Mutating a nanobody against a bacterial rhodanese domain

The target, a bacterial rhodanese domain-containing protein: MQAPPVHQRDFIMVFRNILPLVMNLESISTEELNGILAQENVHVFDMNDSSRWQQTHIPGAQNLDPNSISESDLNADKNSTLVFYCSNPMCRKAPNAAKKVKGMGFNDVRVLSAGITGWMSDGYEVEAA

The starting nanobody: QVQLQESGGGLVQPGGSLRLSCAASGLTGRLIAMGWFRQAPGKEREFVAMIYWSDGSTDYADSVKGRFTISRDNGKNTVYLQMDSLKPEDTAVYYCAAIEPSASGTITRRGRMSWGQGTQVTVSS

The two are predicted to dock like this:
Amino acid sequence: MQAPPVHQRDFIMVFRNILPLVMNLESISTEELNGILAQENVHVFDMNDSSRWQQTHIPGAQNLDPNSISESDLNADKNSTLVFYCSNPMCRKAPNAAKKVKGMGFNDVRVLSAGITGWMSDGYEVEAA
Amino acid sequence: QVQLQESGGGLVQPGGSLRLSCAASGLTGRLIAMGWFRQAPGKEREFVAMIYWSDGSTDYADSVKGRFTISRDNGKNTVYLQMDSLKPEDTAVYYCAAIEPSASGTITRRGRMSWGQGTQVTVSS
């Protein structure tokens, strides 16, 4: 592999985003999500098991079952920013959920590929139920 | 302010084992979780393992599943990482982390990350 650019963080961001890239999905970094997390038009959905969400999740994240998401579960207008995450960059639950939700007509659907473990690695606060 | 003291790092041959310990002191509230993260030279810090204080459940990075085991001392605020079948790619500074309540009296379930100073693990022949 050729040496990446000077900043190792940029290289790690590229590897984190392989799944959304190959699935034609938009991604969001932990830094960007942390910067917009408090906005009322941003909705964050945790695709992890309910027991794990209860222990730690991204502040304000709602837990949804990735296998049975309905439009009413999202409780958001079609132009809201919807962010999906699961455990880590190789977890398929969040990209799969994002693809389904795009098919429902939502215009701004993004995947936090870092997941909850990347969120913690980057040092951001968590929440518990 | 919580203080985290790691120990147990060192030099080991491939296929060898090490056990890391981390003790938390100065807690002002109940721990939510403790765990381990690692940082190899020139790389970002990455998750290794976490144990949750309420029920003792655990999570592992895929790269260490089956080789590493996190545990805790039930009577102490101490976490351990047993590292077996070590590989050169496990070489890193290992950081203990703790999640403790970040505020009292308002949002009771918000947790902040605190970090230890790190202990070096080197896997080399």

The site includes the target's helical R52, Q55, T117, M120 and S121, and its tail from G123 to A129. The nanobody's CDR2 faces R52 and Q55, its framework covers T117 to S121, and CDR3 follows the tail. Numbering is sequential along each chain, not by antibody convention.

All structures here are computer models, and every binding effect is predicted from them, not measured. Each candidate is made from and compared with the baseline, the best design so far.

What does S57F/T58W/S102R do? In CDR2, S57 and the backbone of T58 hydrogen-bond to target R52, while S102 in CDR3 grazes target E125. Result: predicted affinity decreases sharply. The nanobody shifts, F57 meets target Q55 and R102 forms a salt bridge with target E125, but both hydrogen bonds go, as does packing by binder M50, Y52 and D59. The bulky rings probably crowd a polar patch.

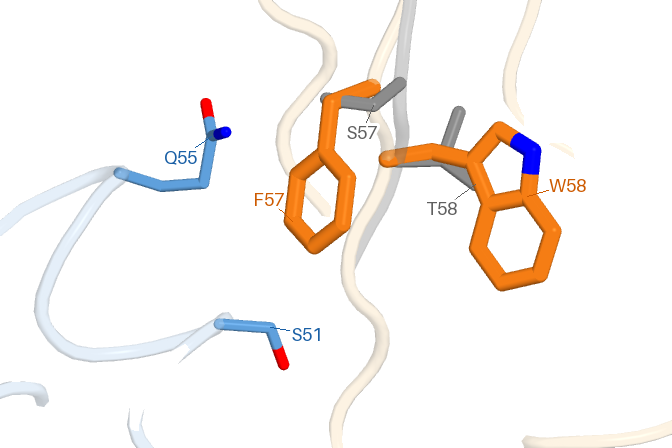
S57F/T58W near target S51 and Q55, with old side chains overlaid in gray, new ones in orange and target residues in blue. Only one of the repeated predictions is pictured each time, with dashes for its possible hydrogen bonds; the text goes by what most predictions agree on, which may be fewer bonds.

How about S54T/D55Q? Both CDR2 residues hydrogen-bond to target Q55. Result: a large decrease in predicted affinity, with no reliable placement on the target. The replacements are still polar, so length, shape or charge may matter here.

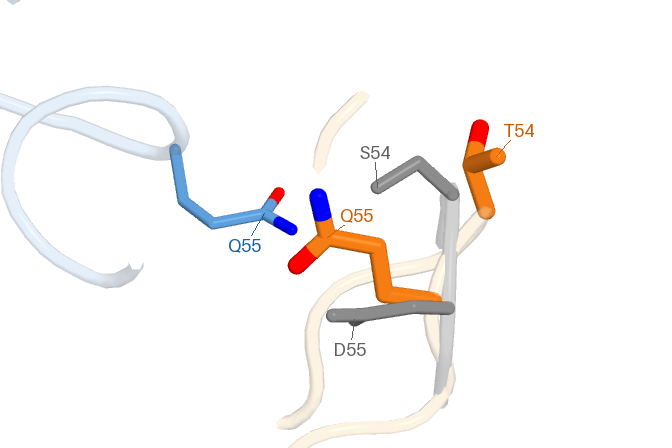
S54T/D55Q beside target Q55.

What happens with I99V/R112L in CDR3? I99 rests against target V126, and R112 brushes target E125. Result: predicted affinity falls steeply, and the binding position becomes uncertain. Valine may be too short, and leucine removes a positive charge near an acidic tail.

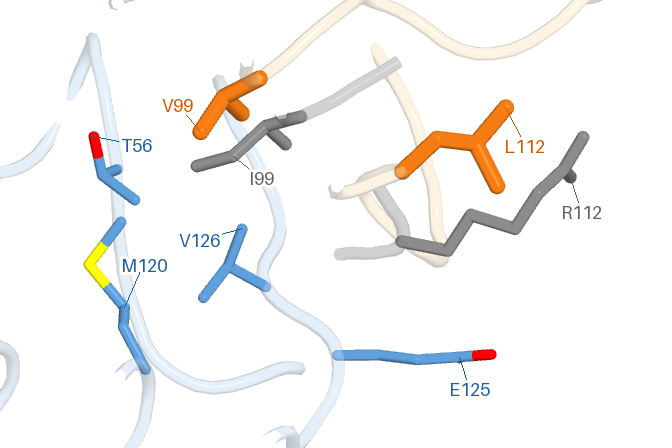
I99V/R112L with target M120, E125 and V126.

Next, what of S57D/R110K? S57 hydrogen-bonds to target R52, while R110 in CDR3 touches target P59 and forms salt bridges with target E125 and E127. Result: predicted affinity is much lower, with no dependable model of the complex. The charges look suitable, but lysine may not span the glutamates as arginine's broad tip does.

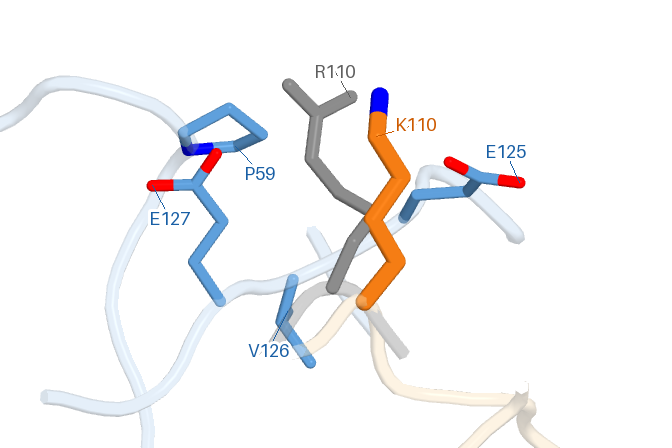
R110K with target P59, E125 and E127.

How does S57A/R109E fare? S57 again has its bond to target R52, and R109 in CDR3 pairs backbones with target A128 and also bonds to target A129. Result: predicted affinity drops heavily, and no convincing arrangement emerges. Alanine lacks serine's hydroxyl, and the acidic tail may repel glutamate.

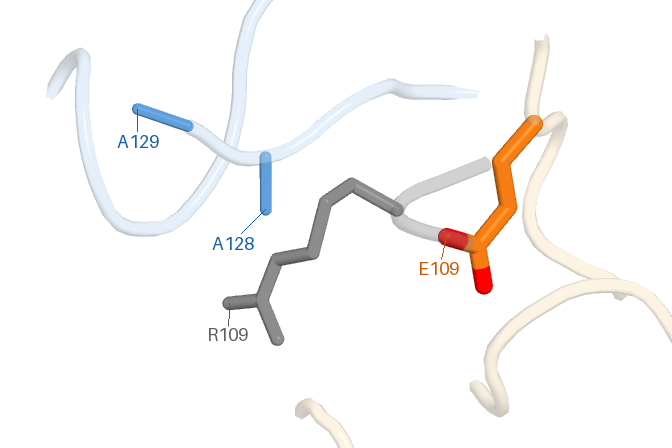
R109E beside target A128 and A129.

What follows from I107G/R112K in CDR3? I107 has no lasting target contact, and R112 only skims target E125. Result: predicted affinity increases, making this the baseline. G107 stays clear, K112 still skims target E125, and binder R109 loses its packing against target A129. The contacts don't explain the gain.

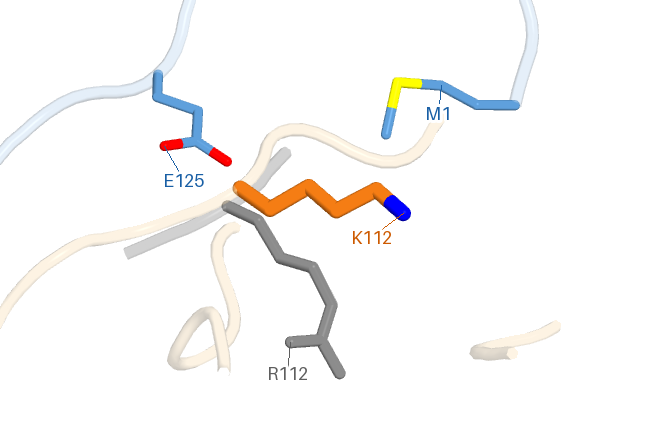
R112K with target M1 and E125.

What about S57L/R110V? S57 now lightly touches target R52 and Q55, while R110 keeps its salt bridges to target E125 and E127. Result: a steep decrease in predicted affinity, with no trustworthy placement. Both replacements put hydrocarbon against polar groups, and valine cannot form the salt bridges.

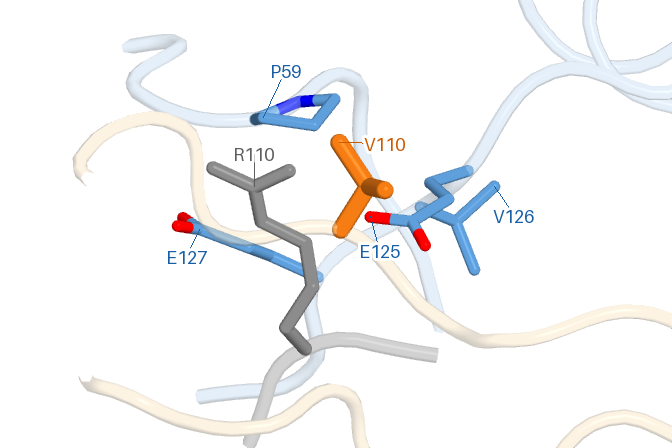
R110V with target P59, E125 and E127.

Where does E100P/K112R lead? In CDR3, E100 makes no steady contact, and K112 grazes target E125. Result: predicted affinity increases, and both mutations enter the baseline. The restored R112 hydrogen-bonds to the backbone of target G123 and lies against target E125. Binder T108 reaches target E127, though binder F37, Y52 and M113 each lose some packing. P100 stays off the target, but may stiffen the loop or help by removing a negative charge.

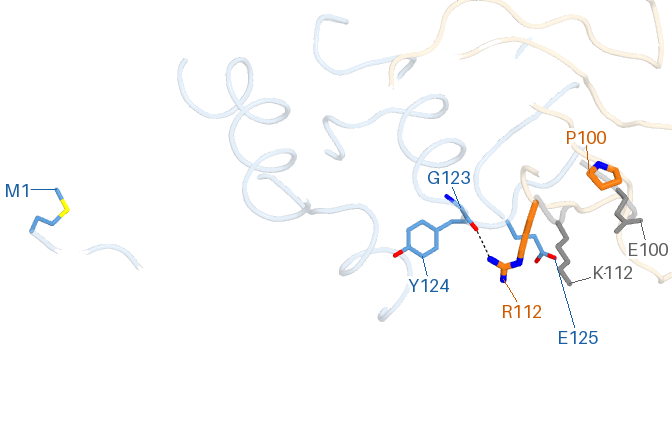
E100P/K112R with target G123, Y124 and E125.

How does Y52W/S54G/R112S compare? Y52 in CDR2 lies against target R52 and Q55, S54 bonds to target Q55, and R112 holds target G123 and E125. Result: predicted affinity decreases greatly. The nanobody shifts, with W52 meeting target R52, T56 and I116. New contacts apparently cannot offset the lost hydrogen bonds to target Q55 and G123, the lost salt bridge from binder E44 to target R16, and binder M50 leaving target M120.

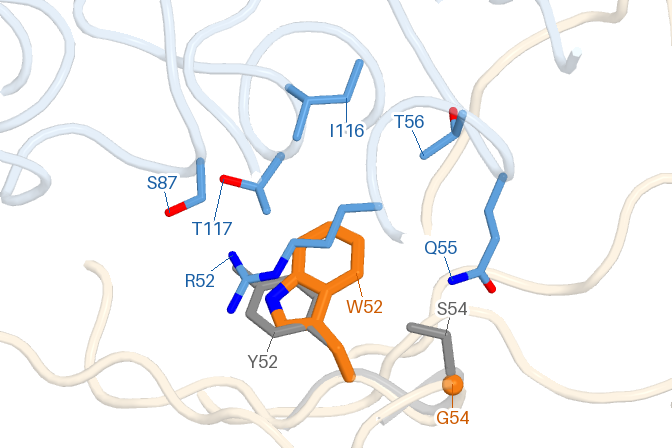
Y52W/S54G with target R52, Q55, T56 and I116.

What does S54G/I99L/G107V change? S54 bonds to target Q55, I99 touches target V126, and G107 sits off the interface. Result: predicted affinity decreases. L99 keeps the contact with target V126, while neither G54 nor V107 engages the target. The missing serine hydrogen bond is a plausible cause.

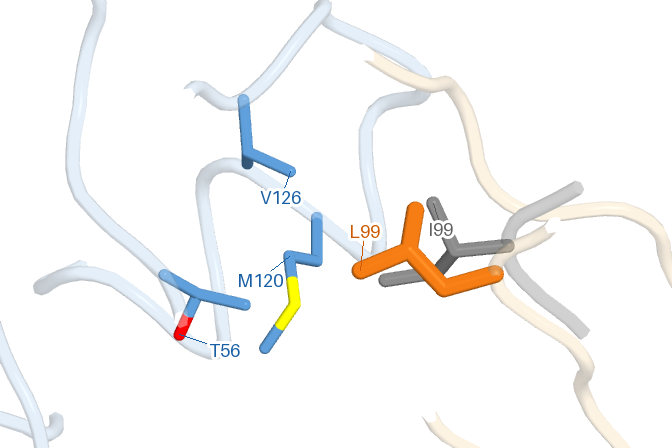
I99L with target T56, M120 and V126.

And M50P/R112K? M50 in CDR2 nestles against target M120, and R112 holds target G123 and E125. Result: predicted affinity is far lower. P50 loses target M120, and K112 keeps only target E125. Since an earlier baseline carried lysine here, proline is the likelier culprit, removing a hydrophobic contact and perhaps distorting the strand.

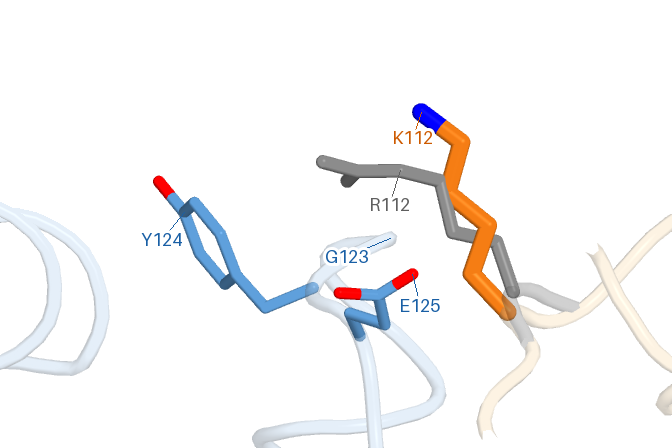
R112K with target G123, Y124 and E125.

What comes of A33V/S54D/I99T? A33 in CDR1 has no steady contact, S54 bonds to target Q55, and I99 meets target V126. Result: a large decrease in predicted affinity. V33, D54 and T99 only graze target M120, Q55 and V126, respectively. Aspartate loses the hydrogen bond, and threonine is probably too small and polar for its valine neighbour.

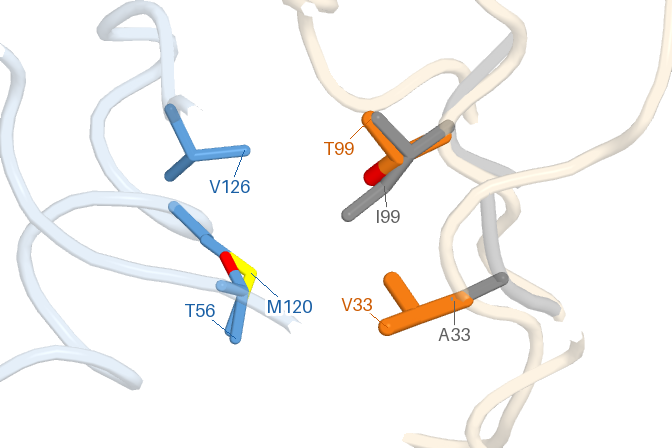
A33V/I99T with target T56, M120 and V126.

What is the effect of S54T/R109S? S54 bonds to target Q55, and R109 pairs backbones with target A128. Result: predicted affinity goes down. S109 preserves the backbone bond, but T54 hardly reaches target Q55 and binder T108 leaves target E127. Threonine's methyl may misalign its hydroxyl, and the lost positive charge could also count.

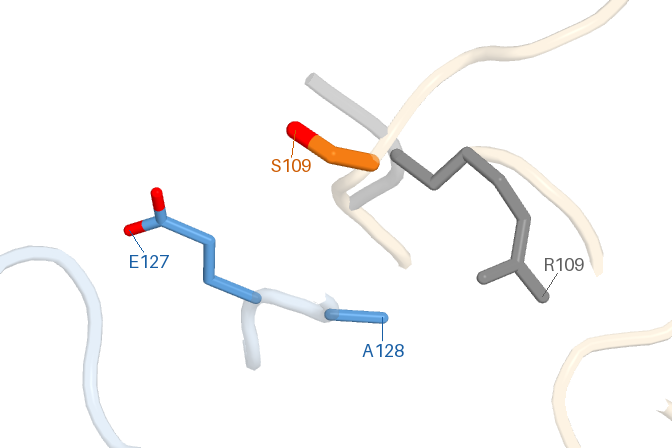
R109S beside target E127 and A128.

How about S54G/P101L/G111P? S54 bonds to target Q55; in CDR3, P101 has no lasting contact and G111 pairs backbones with target V126. Result: predicted affinity decreases sharply, leaving the complex poorly defined. Proline has no backbone NH and restricts the chain, so at 111 it probably disrupts the pairing.

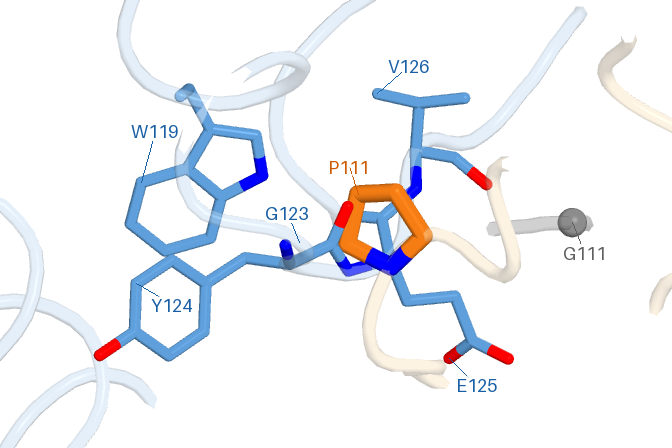
G111P with target Y124, E125 and V126.

What does A33I/I99L/P101F do? A33 and P101 make no steady contact, and I99 rests against target V126. Result: predicted affinity increases, and all three mutations are kept. L99 retains target V126, F101 covers target V126 and A128, and I33 brushes target T56. Binder F37 gains target T117, while binder D55 and T58 lose their hydrogen bonds and R110 leaves target P59. The added hydrophobic cover probably helps, though F101 is never tested alone.

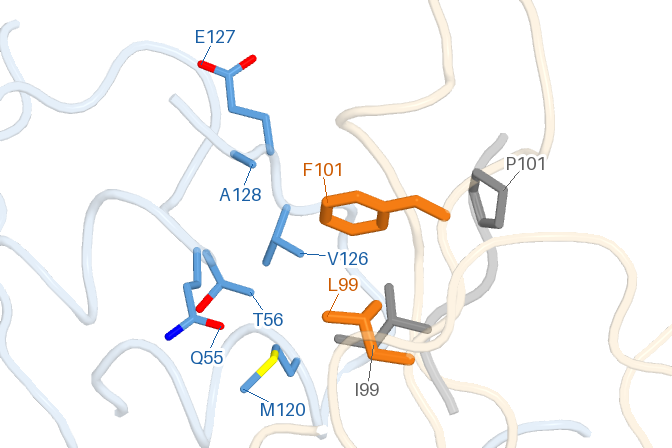
I99L/P101F with target M120, V126 and A128.

That candidate is the overall best. It differs from the start by A33I/I99L/E100P/P101F/I107G, with far higher predicted affinity and a confidently modelled interface.

The final sequence: QVQLQESGGGLVQPGGSLRLSCAASGLTGRLIIMGWFRQAPGKEREFVAMIYWSDGSTDYADSVKGRFTISRDNGKNTVYLQMDSLKPEDTAVYYCAALPFSASGTGTRRGRMSWGQGTQVTVSS

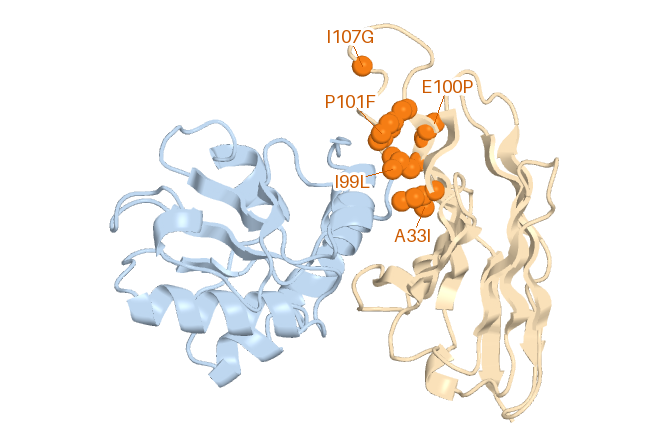
The final complex, with the target pale blue, the nanobody pale orange and mutated side chains as orange spheres.

So what does this target want? Along its tail, the predictions favor backbone pairing from binder 109 and G111, arginine at 110 for target E125 and E127, and a positive residue at 112, arginine in the best design. Target V126 and A128 suit sizeable hydrophobic partners such as L99 and F101. On the helix, binder F37, F47, M50 and M113 cover target T117 and M120, while binder R45 bonds to target S121 and binder E44 pairs with nearby target R16. Target R52 and Q55 are best served by small serines at binder 54 and 57, alongside Y52 and the negative D59.

The predictions disfavor replacing those serines or R110, shrinking residue 99, stripping positive charge from 109 or 112, and putting proline at 50 or 111. Every candidate combines mutations, so these preferences remain inferences.